# Reading an antibody interface on a DUF2442 protein

The target is a DUF2442 domain-containing protein from Hyphomicrobiales, and the sequence used may be one domain of it. The binder is an antibody Fv, with its heavy chain (HC) and light chain (LC) each numbered sequentially.

Target sequence: MTTLDIDEGQLQVRSVDVTDDSIIFDMMDGRRIVAPLWWYPRLAKASPEQRAKGEILPFGDAVGWEDIDEYISAKALIIGGAAPGAILPAQAAE

Starting design: VH: QVQLQESGPGLVKPSQTLSLTCSFSGFSLTKPLVAVGWIRQPSGKGLEWLAHINSEDDIYYNPSLKSRLTISKDTSKNQVSLKITSVTAADTAVYFCAHMYLRYASFDYWGQGTLVTVSS VL: DIQMTQSTSSLSASVGDRVTITCRASQSISGYLNWYQQKPGKAVKLLIYYASKLQSGVPSRFSGSGSGTDYTLTISSLQQEDFATYFCQQVYTPNMTFGQGTKLEIK

The site on the target combines a loop carrying Glu55, Leu57, Pro58, Phe59 and Asp61 with strand residues that include Glu66, Asp69, Glu70 and Tyr71. All structures and outcomes here come from computation, not experiment.

Each mutant is compared with the parent, meaning the best design so far. Binder residues are marked HC or LC, and unmarked residues belong to the target.

## 1. HC L33H

HC Leu33, in CDR-H1, rests against Leu57, Glu66 and Tyr71. What happens when histidine takes its place?

The mutant is predicted to bind worse and is set aside. It has no reliably modelled pose, so its contacts are unknown. A polar ring may be a poor substitute for leucine against the nonpolar parts of these residues.

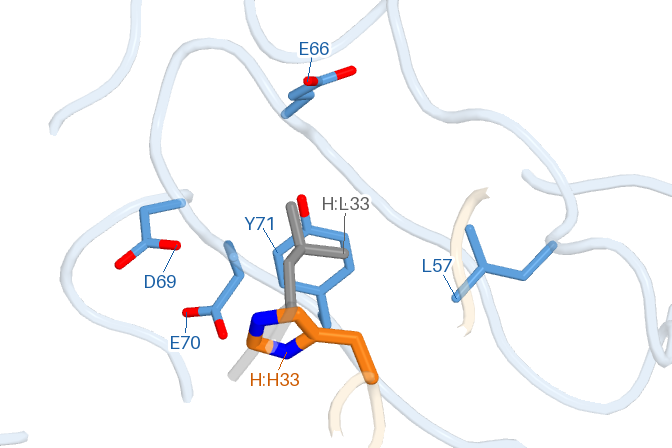
HC L33H is shown with the old side chain in gray, the new one in orange, and target Leu57, Glu66, Asp69, Glu70 and Tyr71 in blue. Each close-up shows one of several predicted models, with close polar atoms joined by dashes; the text follows the consensus of the predictions, so the two can differ.

## 2. HC N54G

HC Asn54, in CDR-H2, only grazes Tyr71. How does the design fare with glycine here?

It is predicted to bind more weakly, and the parent stays. No dependable pose emerges to explain why. Glycine removes the side chain and frees the backbone, which could leave the loop less well shaped beside Tyr71.

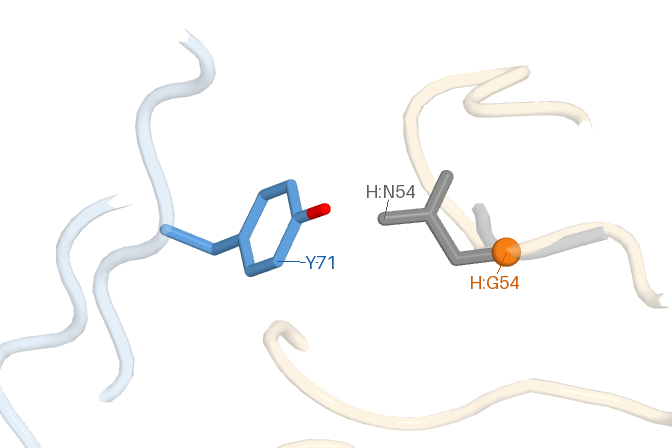
HC N54G is laid onto the parent's pose beside target Tyr71.

## 3. HC L33R

Arginine is long and positively charged. What does it do in place of HC Leu33, which contacts Leu57, Glu66 and Tyr71?

This mutant is predicted to bind worse, so leucine remains. Its placement on the target is uncertain, but the acidic residues nearby apparently do not make up for losing leucine's hydrophobic fit.

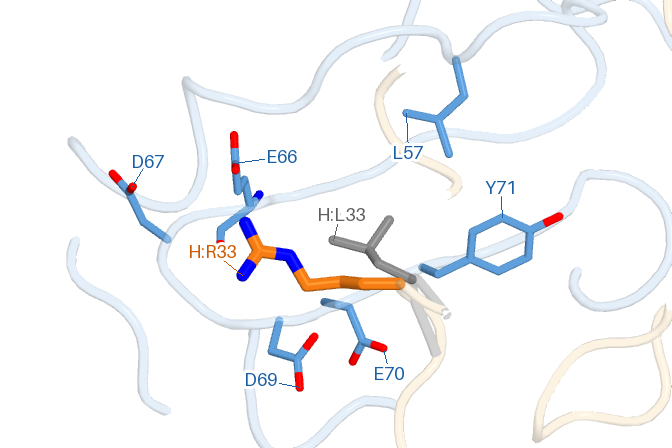
HC L33R is overlaid on the parent's pose with target Leu57, Glu66, Asp67, Asp69, Glu70 and Tyr71.

## 4. LC V91M

LC Val91, in CDR-L3, lies just within reach of Pro58 and Phe59. What follows from swapping it for the longer methionine?

The design is predicted to bind more weakly, and the substitution is dropped. With no trustworthy pose, the reason is a guess: compact valine may fit a space that methionine overfills.

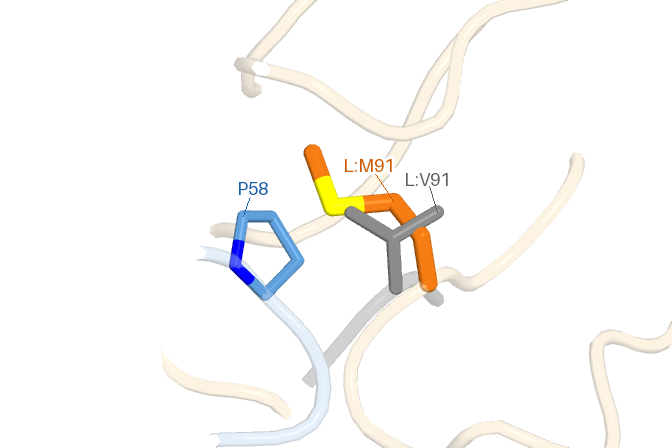
LC V91M appears next to target Pro58.

## 5. LC V91K

How does lysine compare with LC Val91, at the same margin of Pro58 and Phe59?

With lysine, the antibody is predicted to bind worse, so valine stays. The bound arrangement is again uncertain. Lysine shares methionine's length, which suggests a size limit, and its charge may also be unwelcome beside two nonpolar rings.

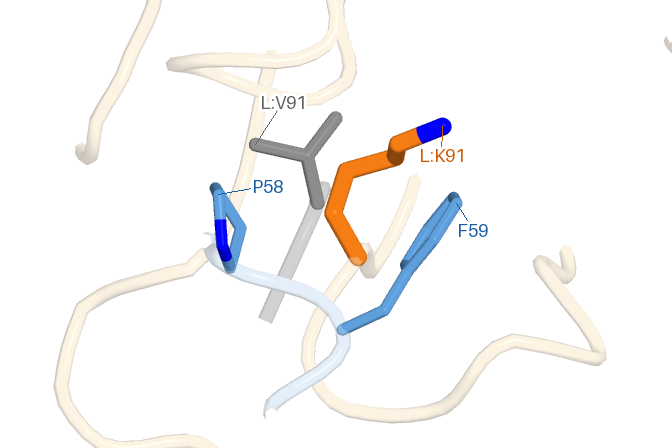
LC V91K is drawn with target Pro58 and Phe59.

## 6. HC K31R

HC Lys31, in CDR-H1, lies against Asp69. Does exchanging one positive side chain for another matter?

Yes, the mutant is predicted to bind more tightly and becomes the parent. HC Arg31 keeps the contact with Asp69 and adds a salt bridge to it, while HC Pro32 loses its packing against Glu70. Arginine's broad guanidinium group probably meets the carboxylate with better geometry than lysine's amine.

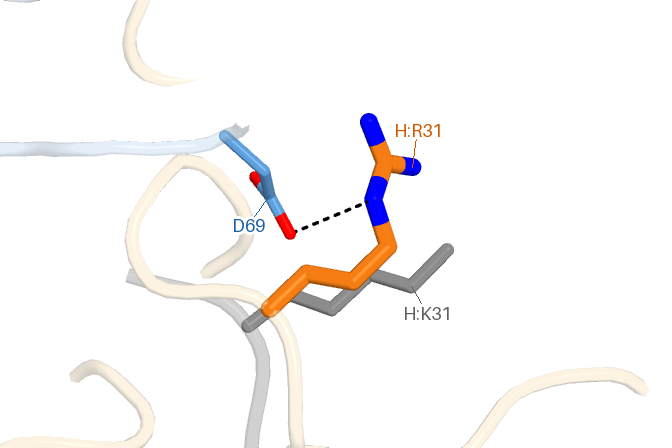
HC K31R is shown beside target Asp69.

## 7. HC N54L and LC Y92V

HC Asn54 brushes Tyr71, and LC Tyr92, in CDR-L3, brushes Phe59. What is the effect of making them leucine and valine, respectively?

The double mutant is predicted to bind better, and both substitutions are carried forward. HC Leu54 now packs against Tyr71, while LC Val92 only skims Pro58 and Phe59. Elsewhere, HC Met100 gains contact with Phe59, and packing is lost between HC Asp58 and Tyr71 and between HC Tyr60 and Asp61. Leucine against an aromatic ring is a plausible benefit, but neither substitution is tested alone.

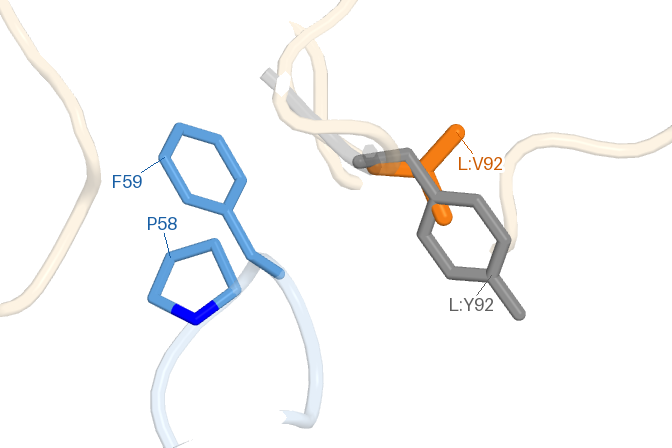
LC Y92V is pictured with target Pro58 and Phe59.

## 8. HC L33K

In the current parent, HC Leu33 sits against Glu66, Asp69 and Tyr71. What does lysine do among these neighbours?

The mutant is predicted to bind far worse and is discarded. HC Lys33 forms a salt bridge with Asp69, but leucine's packing disappears. HC Arg31 also ends up near the like charge of Arg42, and HC Met100 loses Phe59. One new ion pair seems a poor trade for a hydrophobic side chain against Tyr71.

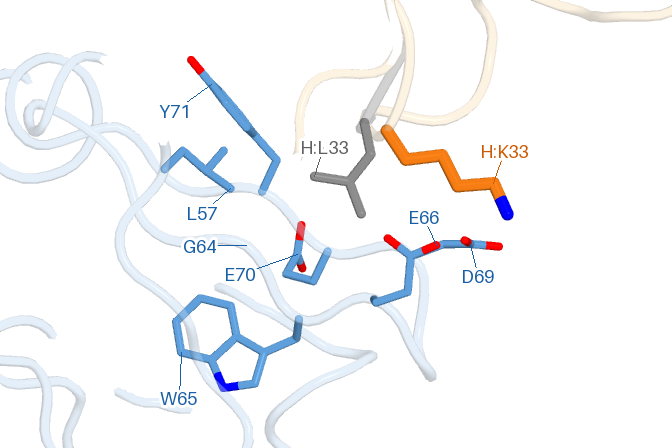
HC L33K is shown among target Leu57, Gly64, Trp65, Glu66, Asp69, Glu70 and Tyr71.

## 9. HC Y101G and LC Y32K

HC Tyr101, in CDR-H3, packs against Glu66 and hydrogen-bonds to it, while LC Tyr32, in CDR-L1, leans on Pro58. What if the first becomes glycine and the second lysine?

Predicted binding is about the same, and the parent is kept. HC Gly101 makes no lasting target contact, whereas LC Lys32 packs against Pro58 and hydrogen-bonds to its backbone. LC Tyr50 also reaches Pro58, but HC Tyr60 and HC Met100 lose Phe59. Gains and losses may cancel, though the two substitutions cannot be judged separately.

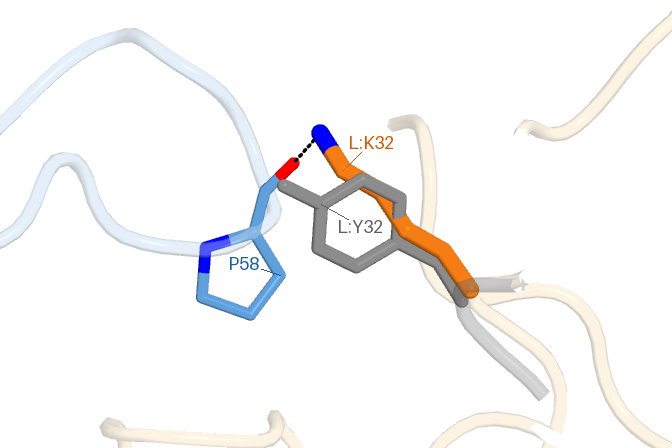
LC Y32K is drawn beside target Pro58.

## 10. HC E56K

HC Glu56, in CDR-H2, makes only glancing contact with Tyr71. What comes of reversing its charge?

The lysine mutant is predicted to bind more tightly and takes over as the parent. HC Lys56 forms a salt bridge with Glu70, packs against Tyr71 and hydrogen-bonds to the Tyr71 backbone. HC Leu33 also gains contact with Glu70. The likely reason is that a positive side chain complements this acidic strand, which would tend to repel glutamate.

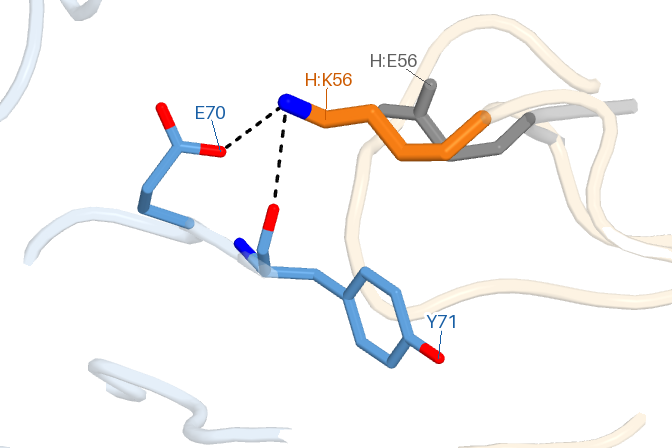
HC E56K appears with target Glu70 and Tyr71.

## 11. HC A105H

HC Ala105, in CDR-H3, nestles against Pro58 and Phe59. How does the bulkier histidine compare?

It is predicted to bind about equally well, so alanine is retained. HC His105 contacts the same two residues, HC Arg103 adds packing against Glu55, and HC Met100 loses Phe59. There seems to be room for a ring here, but no net reward for it.

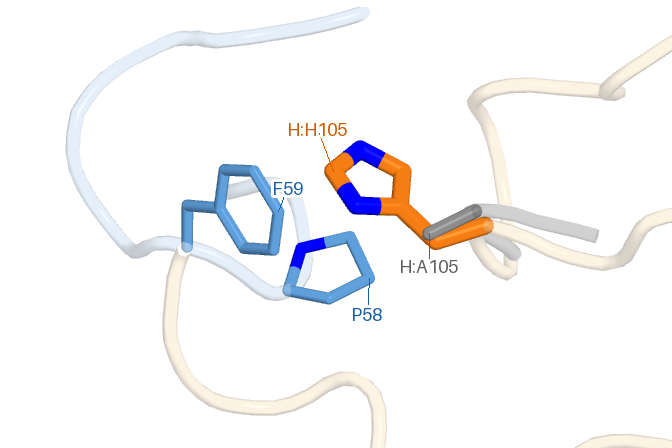
HC A105H is shown with target Pro58 and Phe59.

## 12. HC L33D

HC Leu33 now packs against Asp69, Glu70 and Tyr71 and makes a backbone hydrogen bond to Asp69. What happens with aspartate in this position?

The design is predicted to bind far more weakly, and the parent stands. No pose is reliable enough to show contacts. Aspartate probably gives up hydrophobic packing, like the other replacements here, and also brings a negative charge to an acidic surface.

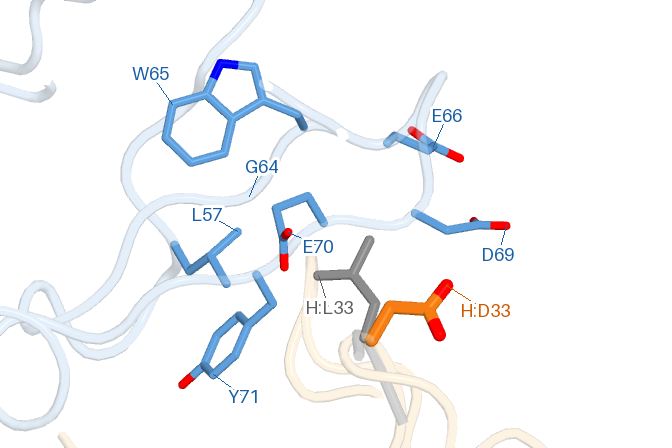
HC L33D is pictured among target Leu57, Gly64, Trp65, Glu66, Asp69, Glu70 and Tyr71.

## 13. HC Y60F

HC Tyr60, in CDR-H2, contacts Glu8 and Phe59 and hydrogen-bonds to Asp61. What does removing its hydroxyl do?

Predicted binding is essentially unchanged, and tyrosine stays. HC Phe60 retains only a faint contact with Asp61. The contacts do not explain why this costs so little, although the tyrosine's interactions may simply contribute less than they appear to.

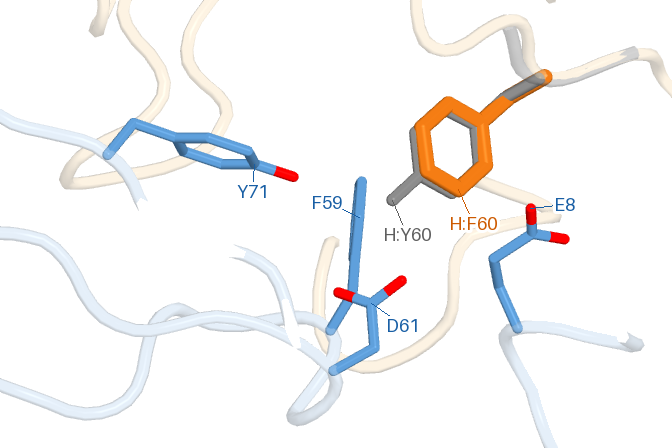
HC Y60F is drawn with target Glu8, Phe59, Asp61 and Tyr71.

## 14. HC R103N and LC V91I

HC Arg103, in CDR-H3, forms a salt bridge with Glu55, and LC Val91 lightly touches Pro58 and Phe59. How does a mutant with asparagine and isoleucine in their places fare?

It is predicted to bind worse, and neither substitution is kept. HC Asn103 loses the salt bridge and merely grazes Leu57, Pro58 and Glu66, while LC Ile91 makes the same light contacts as valine. The missing charge pair is a likely cause, but isoleucine may share the blame, since other larger residues at LC position 91 also fare poorly.

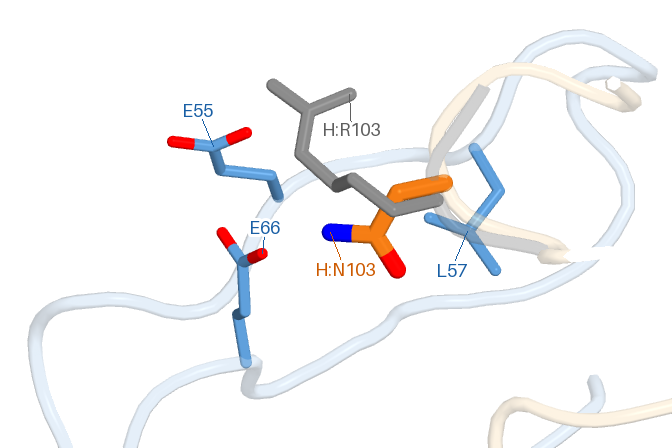
HC R103N is shown near target Glu55, Leu57 and Glu66.

## 15. LC V92A

LC Val92 sits at the fringe of Pro58 and Phe59. What is the effect of trimming it to alanine?

The mutant is predicted to bind much like the parent, which is retained. LC Ala92 keeps the same marginal contacts, although HC Met100 loses Phe59. Valine's extra methyl groups apparently add little here.

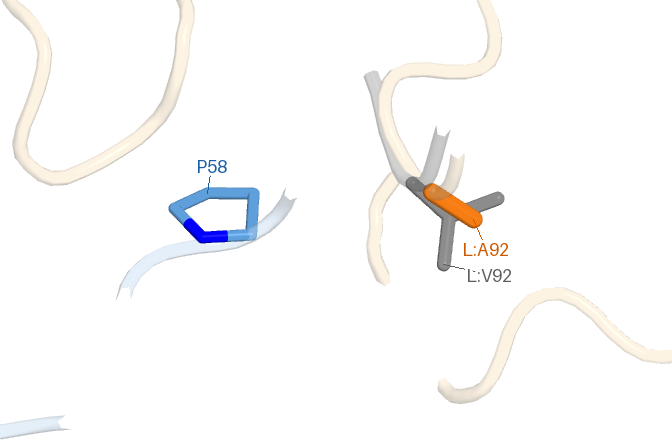
LC V92A appears beside target Pro58.

## 16. HC Y101L and HC Y104Q

In CDR-H3, HC Tyr101 meets Glu66 through packing and a hydrogen bond, and HC Tyr104 just reaches Pro58. What happens when they become leucine and glutamine?

The result is predicted to bind far worse, so both tyrosines remain. HC Leu101 has no stable target contact, and HC Gln104 still only skims Pro58. A new hydrogen bond from HC Asp58 to Tyr71 and a salt bridge from HC Arg103 to Glu66 do not compensate.

Mutant 9 also loses the HC Tyr101 contacts, with no net penalty, so that loss is an incomplete explanation. HC Tyr104 may support the loop's shape, leucine may fit badly, or LC Y32K may mask the cost in mutant 9.

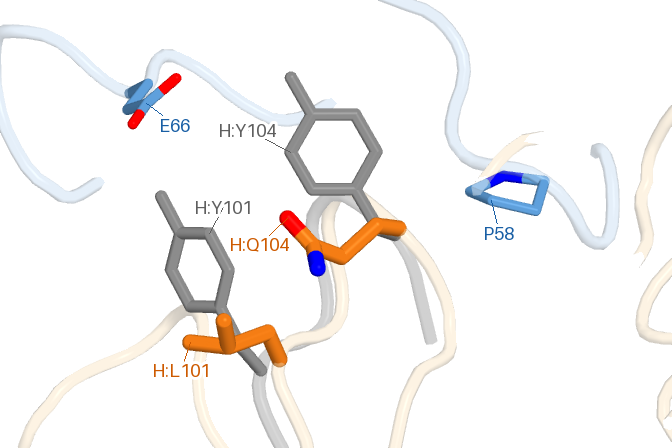
HC Y101L and HC Y104Q are shown with target Pro58 and Glu66.

## The best design in the series

Mutant 10 ranks highest, carrying HC K31R, HC N54L, HC E56K and LC Y92V. It is predicted to bind far better than the starting design, and its interface is modelled with confidence.

Final design: VH: QVQLQESGPGLVKPSQTLSLTCSFSGFSLTRPLVAVGWIRQPSGKGLEWLAHILSKDDIYYNPSLKSRLTISKDTSKNQVSLKITSVTAADTAVYFCAHMYLRYASFDYWGQGTLVTVSS VL: DIQMTQSTSSLSASVGDRVTITCRASQSISGYLNWYQQKPGKAVKLLIYYASKLQSGVPSRFSGSGSGTDYTLTISSLQQEDFATYFCQQVVTPNMTFGQGTKLEIK

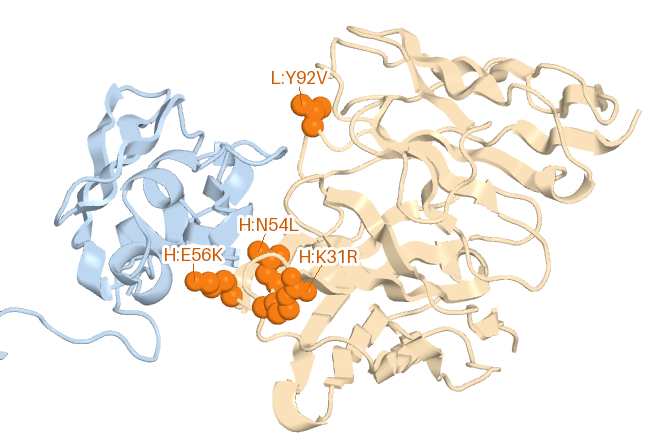
The whole final complex is shown with the target in pale blue, the binder in pale orange, and side chains that differ from the start as orange spheres.

## What this target wants from a binder

The predictions favor positive side chains placed to reach the target's carboxylates. Single substitutions support HC Arg31 opposite Asp69 and HC Lys56 opposite Glu70. HC Arg103 opposite Glu55 fits the pattern, though its evidence comes from a double mutant.

Around Tyr71, they favor hydrophobic side chains: HC Leu33 above all, probably helped by HC Leu54, with the untested HC Leu102 alongside. Pro58 and Phe59 are covered by rings and nonpolar groups, including HC His52, HC Ala105, LC Tyr32, LC Pro94 and LC Met96. This side has some latitude, since HC A105H, HC Y60F and LC V92A each leave predicted binding about level.

The predictions argue against polar or charged residues at HC position 33, glycine at HC position 54, long side chains at LC position 91, and replacing HC Tyr101 and HC Tyr104 together. On this acidic site, they favor a salt bridge that adds to hydrophobic packing over one that displaces it.